User: The target is gamma-parvin-like isoform X1 from Clupeocephala, possibly just one domain of it: MADRGAEEEKGELGSRQGGERKMIIQSTSLNDPKLNKLKEVLVEWINKTLKVEHIVVRSLEEDLYDGLVFHHLLRRLADVHVHVEEIALSTDAQVRKLEVILTALNETLEMNEETVKWNVKLIHSRDLLATLHLLVAIARRFQPDLVLPPNVSVEVIQCEVTKSGVKADKQTEFITFQRSVKILLPY

The starting design is a 90-residue minibinder: SEEEEIEAELEGRADSNAYRQVLRAYRYLMYVAEEDGEAEEAEAAFARIARLLKRIAEQVDEGDGEIRRLIRRVRRLLRRIRRRARARAQ

How does it sit?

Model: All structures and binding effects here come from computation rather than measurement. The binder lays its second and third helices against a site made mostly of loops. On helix 2, Asn17, Gln21 and Arg24 form hydrogen bonds around the target's Tyr65 and Asp66, while Tyr28 rests on its His54 and Val56. Helix 3 runs from the target's Glu53 to its Ile87 and Leu89. Each design is compared with the parent, the best one so far.

User: What does replacing the binder's Glu7 with Asp do?

Model: The prediction is essentially unchanged, so the parent stays. Glu7, on helix 1, has no lasting target contact, and the placement of the shorter Asp is uncertain.

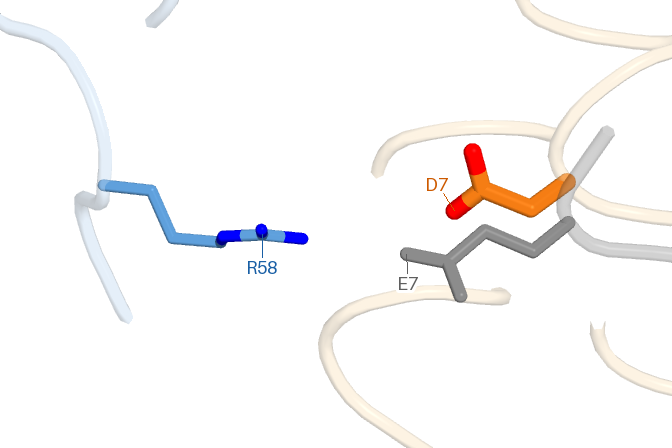
Glu7 to Asp near the target's Arg58, with the old side chain gray, the new one orange and target residues blue. Only one of the repeated predictions is pictured each time, with dashes for its possible hydrogen bonds; the description keeps to bonds found in a majority of the models.

User: And Arg27 to Tyr, on helix 2?

Model: It is a predicted gain and becomes the parent. Arg27 lies against the target's Arg58, pairing two positive charges. Tyr keeps the packing with a neutral ring, probably relieving repulsion. The binder's Glu35 also gains a salt bridge to the target's Lys51.

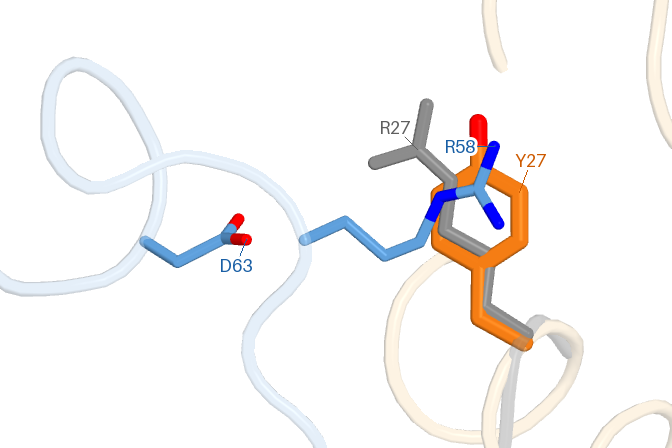
Arg27 to Tyr, with the target's Arg58 and Asp63.

User: What about Ile56 to Val with Gln59 to Met, on helix 3?

Model: The pair comes out ahead in the prediction and is kept. Either residue at 56 only grazes the target's Leu89. Met59 gives up Gln's hydrogen bond to the target's Ile87 backbone but packs against both Ile87 and Leu89. A nonpolar chain plausibly suits that patch, though neither replacement can be credited alone.

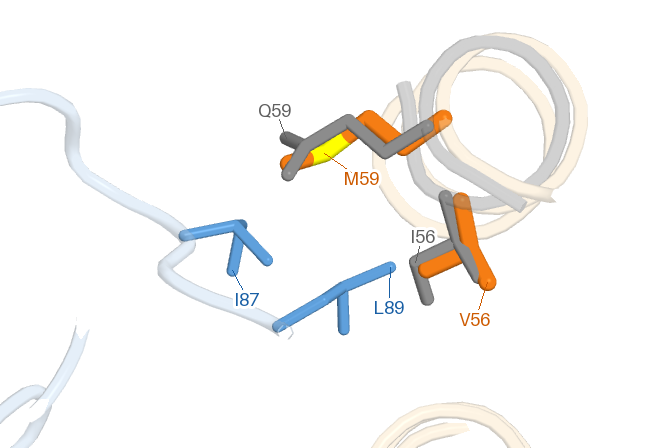
Gln59 to Met and Ile56 to Val, with the target's Ile87 and Leu89.

User: How does Gln21 to Asn fare?

Model: It is predicted to bind worse and is dropped. Gln21 hydrogen-bonds to the target's Asp66 and touches its Ile87 and Leu89. Asn keeps only the Leu89 contact, suggesting that the amide needs Gln's extra carbon to reach.

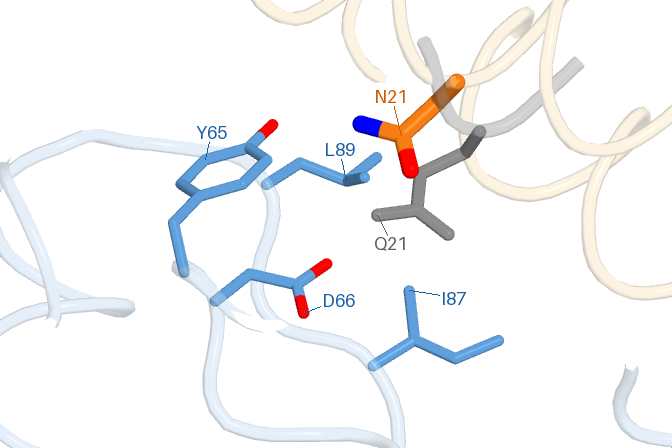
Gln21 to Asn, with the target's Tyr65, Asp66, Ile87 and Leu89.

User: And Asn17 to Pro, also on helix 2?

Model: Predicted binding stays about level, and the parent remains. Asn17 hydrogen-bonds to the target's Tyr65, Gln94 and Leu89 backbone, whereas Pro just nestles against Leu89, Ser90 and Gln94. New salt bridges, from the binder's Glu7 and Asp15 to the target's Arg58 and Arg126, may help compensate.

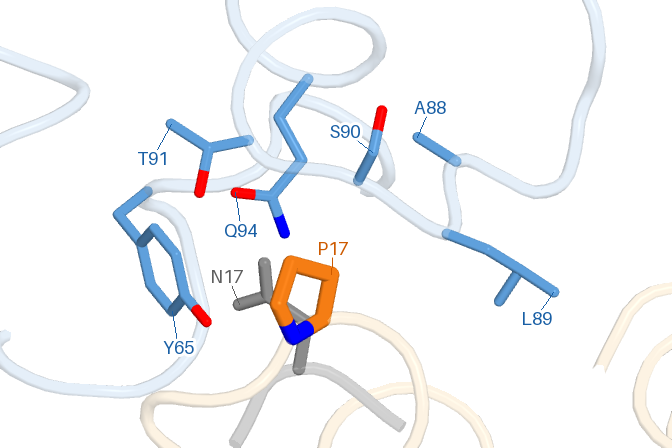
Asn17 to Pro, with target residues including Tyr65, Leu89, Ser90 and Gln94.

User: What happens with Arg48 to Tyr, on helix 3?

Model: That is a large predicted loss, so Arg stays. It hydrogen-bonds to the target's Glu53 backbone, leans on His54 and forms a salt bridge with Glu86. Tyr lacks the charge and flexibility that probably suit this acidic spot, though its own position is uncertain.

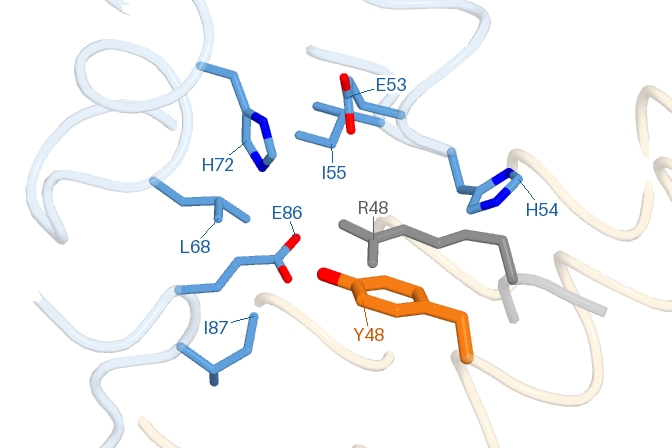
Arg48 to Tyr, with target residues including Glu53, His54 and Glu86.

User: And Met30 to Gln, on helix 2?

Model: It is expected to enhance affinity and is carried forward. Neither residue touches the target consistently, so the contacts don't explain why.

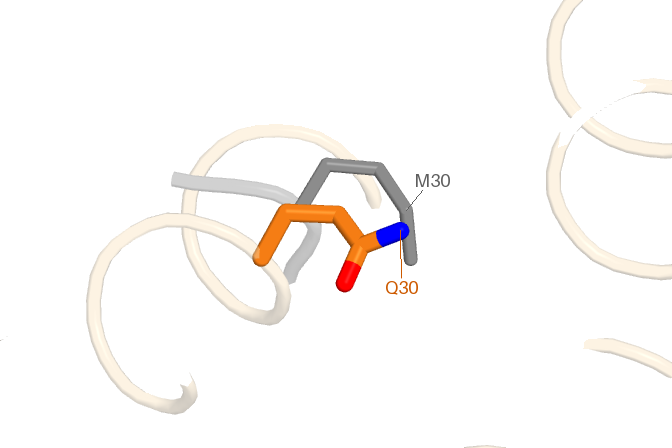
Met30 to Gln, with no target residue close enough to draw.

User: How about Leu52 to Phe, on helix 3?

Model: This design is predicted to bind better and becomes the parent. Both side chains rest on the target's Ile87, which the broader ring may cover more fully. The binder's Arg55 now meets Ile87 too, and its Arg20 lies against the target's Tyr65.

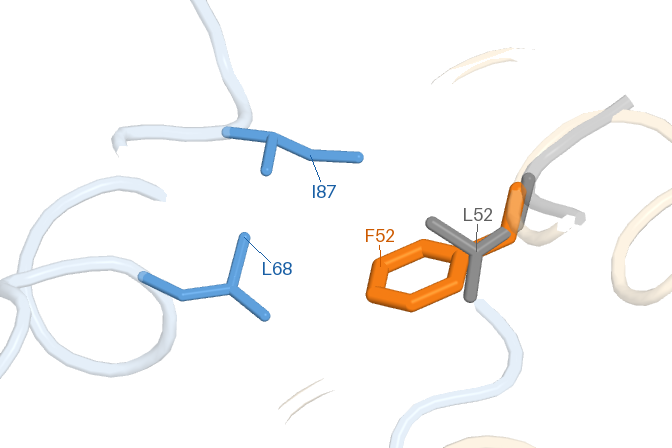
Leu52 to Phe, with the target's Leu68 and Ile87.

User: What if Gln21 to Leu, Phe52 to Trp and Arg55 to Tyr come together?

Model: The design falls far behind in the prediction and is set aside. Leu21 cannot hydrogen-bond to the target's Asp66 and only brushes its neighbors. Trp52 still sits on the target's Ile87, while Tyr55 trades Arg's Glu85 salt bridge and Ile87 contact for packing on Leu89. The lost Asp66 bond echoes the Asn21 design, but the blame cannot be divided.

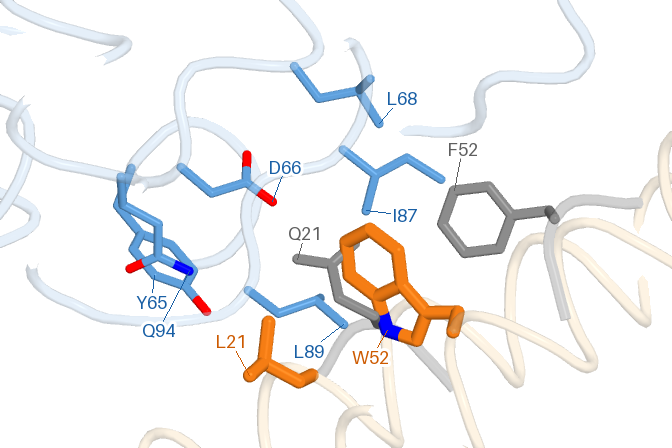
Gln21 to Leu and Phe52 to Trp, with target residues including Asp66, Ile87 and Leu89.

User: And Arg24 to His, on helix 2?

Model: It is expected to reduce affinity sharply, so Arg stays. Arg24 forms a salt bridge with the target's Asp66, hydrogen-bonds to the Asp63 backbone and lies against Leu68. His, shorter and mostly neutral, merely touches Asp63, and contacts with the target's His54 also fall away. Both reach and charge probably matter.

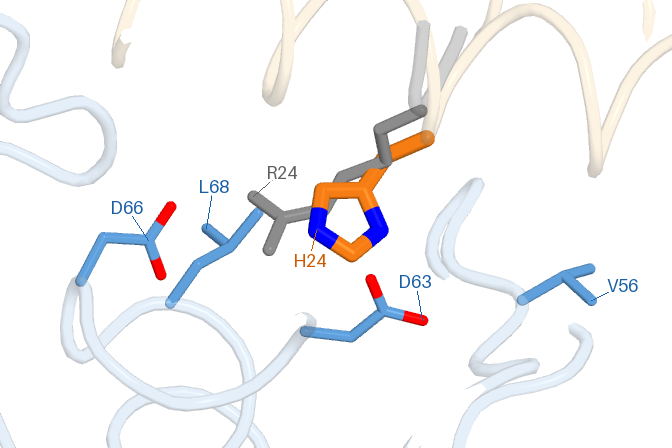
Arg24 to His, with the target's Val56, Asp63, Asp66 and Leu68.

User: What about the binder's Arg55 to Gln, Glu62 to Pro and Leu70 to Ala?

Model: Together they give a predicted gain and form the new parent. Gln55 keeps the packing on the target's Ile87 without the Glu85 salt bridge. Positions 62, in a loop, and 70, on helix 4, make no steady target contact. The binder's Asn17 shifts its hydrogen bonds from the target's Leu89 and Gln94 to Asp66, and its Tyr31 regains contact with the target's Val56. Which replacement helps is unresolved.

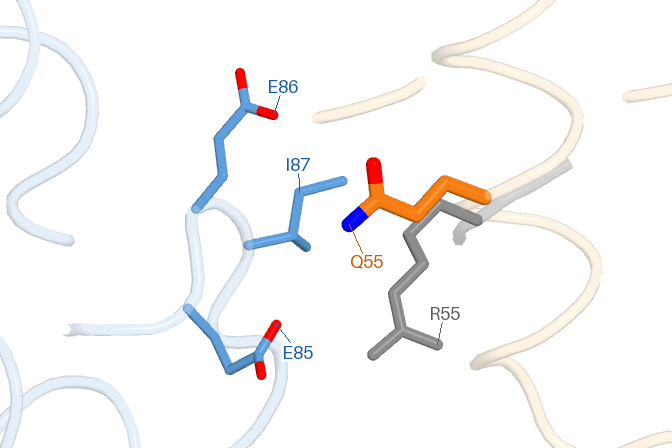
Arg55 to Gln, with the target's Glu85, Glu86 and Ile87.

User: How does Asn17 to Pro do in this parent?

Model: Here it comes out behind in the prediction and is not kept. Pro again meets the target's Leu89, Ser90 and Gln94, but the hydrogen bonds it removes are now to Tyr65 and Asp66. The Asp66 bond may make Asn harder to spare than before.

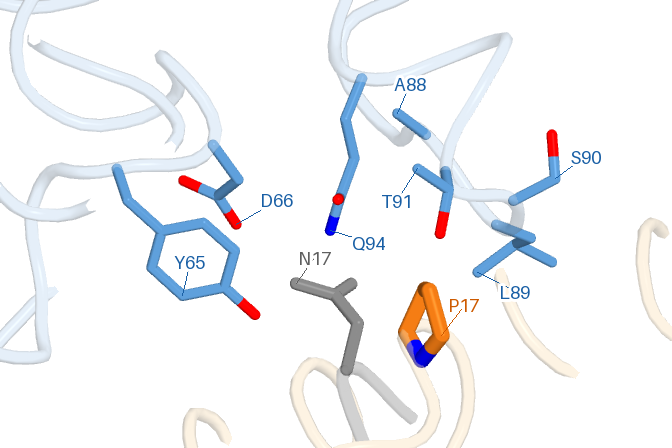
Asn17 to Pro, with target residues including Tyr65, Asp66 and Leu89.

User: And Ala44 to Glu, on helix 3?

Model: Binding is predicted to be worse, so Ala stays. Neither residue holds a target contact, leaving the cause unclear.

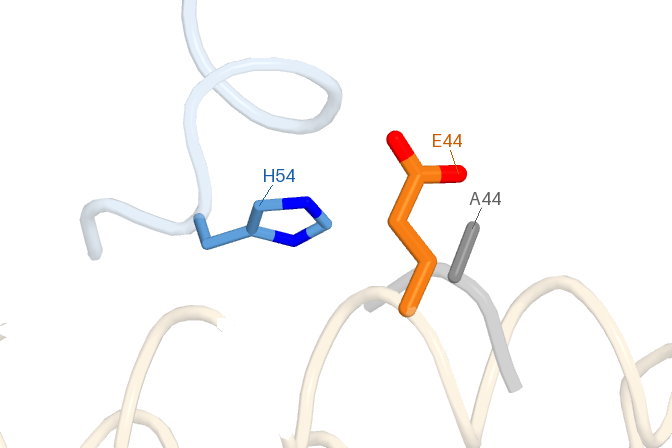
Ala44 to Glu, near the target's His54.

User: What does Ile81 to Thr do, on helix 4?

Model: It makes no appreciable difference to the prediction, and the parent stands. Both side chains lie away from the target.

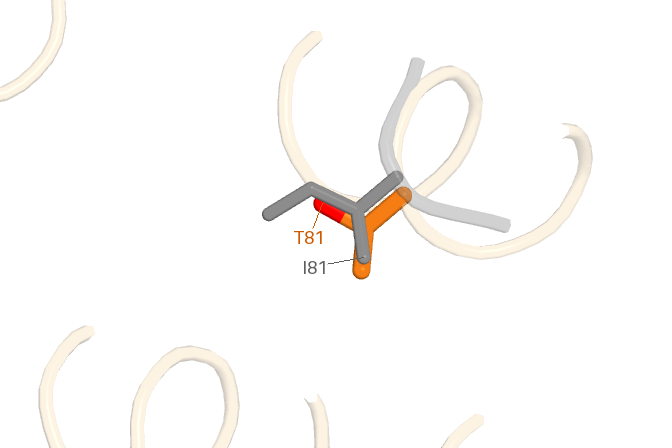
Ile81 to Thr, with no target residue close enough to draw.

User: What about Asn17 to Pro with Gly37 to Asp?

Model: The pair is a predicted loss and is dropped. Asp37, in a binder loop, adds a salt bridge to the target's Lys51, but Pro17 again forfeits the bonds to Tyr65 and Asp66. The new charge pair apparently cannot make up for them.

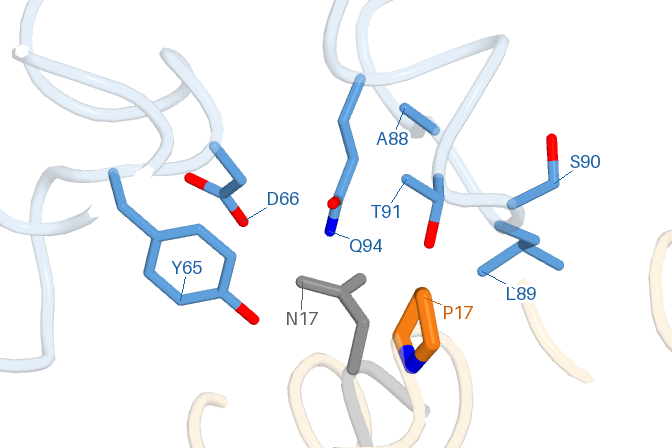
Asn17 to Pro, with target residues including Tyr65, Asp66 and Ser90.

User: And Asn17 to Pro with Ala25 to Met?

Model: This design is predicted to bind much worse, so the parent remains. Pro17 loses the same bonds, and Met25 only skims the target's His54, where Ala has no steady contact. The binder's Gln21 and Tyr31 also slip off the target's Ile87 and Val56. Since Pro alone costs less, Met's bulk may disturb how helix 2 sits.

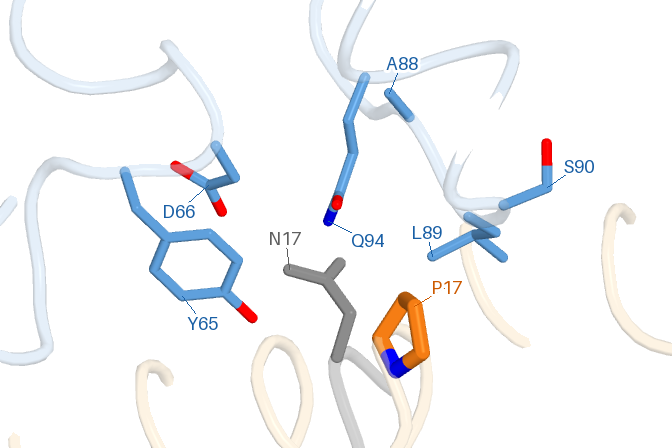
Asn17 to Pro, with target residues including Tyr65, Asp66 and Gln94.

User: Which design is best overall?

Model: The one carrying Tyr27, Gln30, Phe52, Gln55, Val56, Met59, Pro62 and Ala70. It is predicted to bind far better than the start, with a confidently modelled interface.

Its sequence is: SEEEEIEAELEGRADSNAYRQVLRAYYYLQYVAEEDGEAEEAEAAFARIARFLKQVAEMVDPGDGEIRRAIRRVRRLLRRIRRRARARAQ

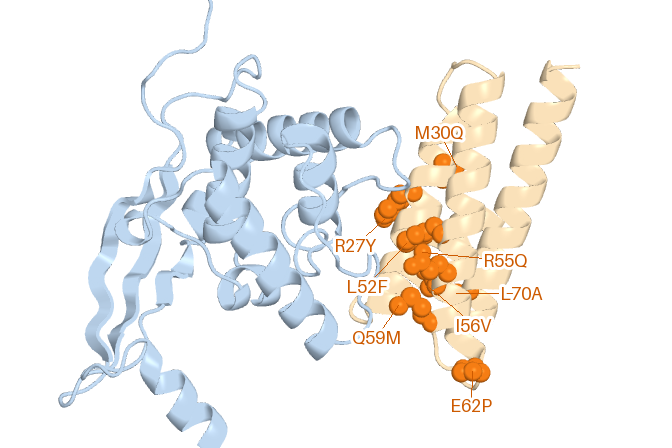
The final complex, with the target pale blue, the binder pale orange and side chains that differ from the start as orange spheres.

User: What does this target want from a binder?

Model: The predictions favor hydrogen-bond donors around the target's Asp66, supplied by the binder's Asn17, Gln21 and positively charged Arg24, with Arg20 pairing with the target's Glu62 and Asp63. They also favor Arg48, which in the final design holds the target's Val52 backbone.

Aromatic rings suit the neighboring surface: the binder's Tyr27 on the target's Arg58, Tyr28 on His54 and Val56, and Tyr31 on Val56. The target's Ile87 and Leu89 appear to prefer uncharged packing, provided by the binder's Phe52, Gln55 and Met59.

In the binder, the predictions argue against a positive charge at 27, shortening Gln21 or Arg24, Tyr at 48, Glu at 44 and probably bulk at 25. They also disfavor Pro at 17 once Asn there reaches the target's Asp66.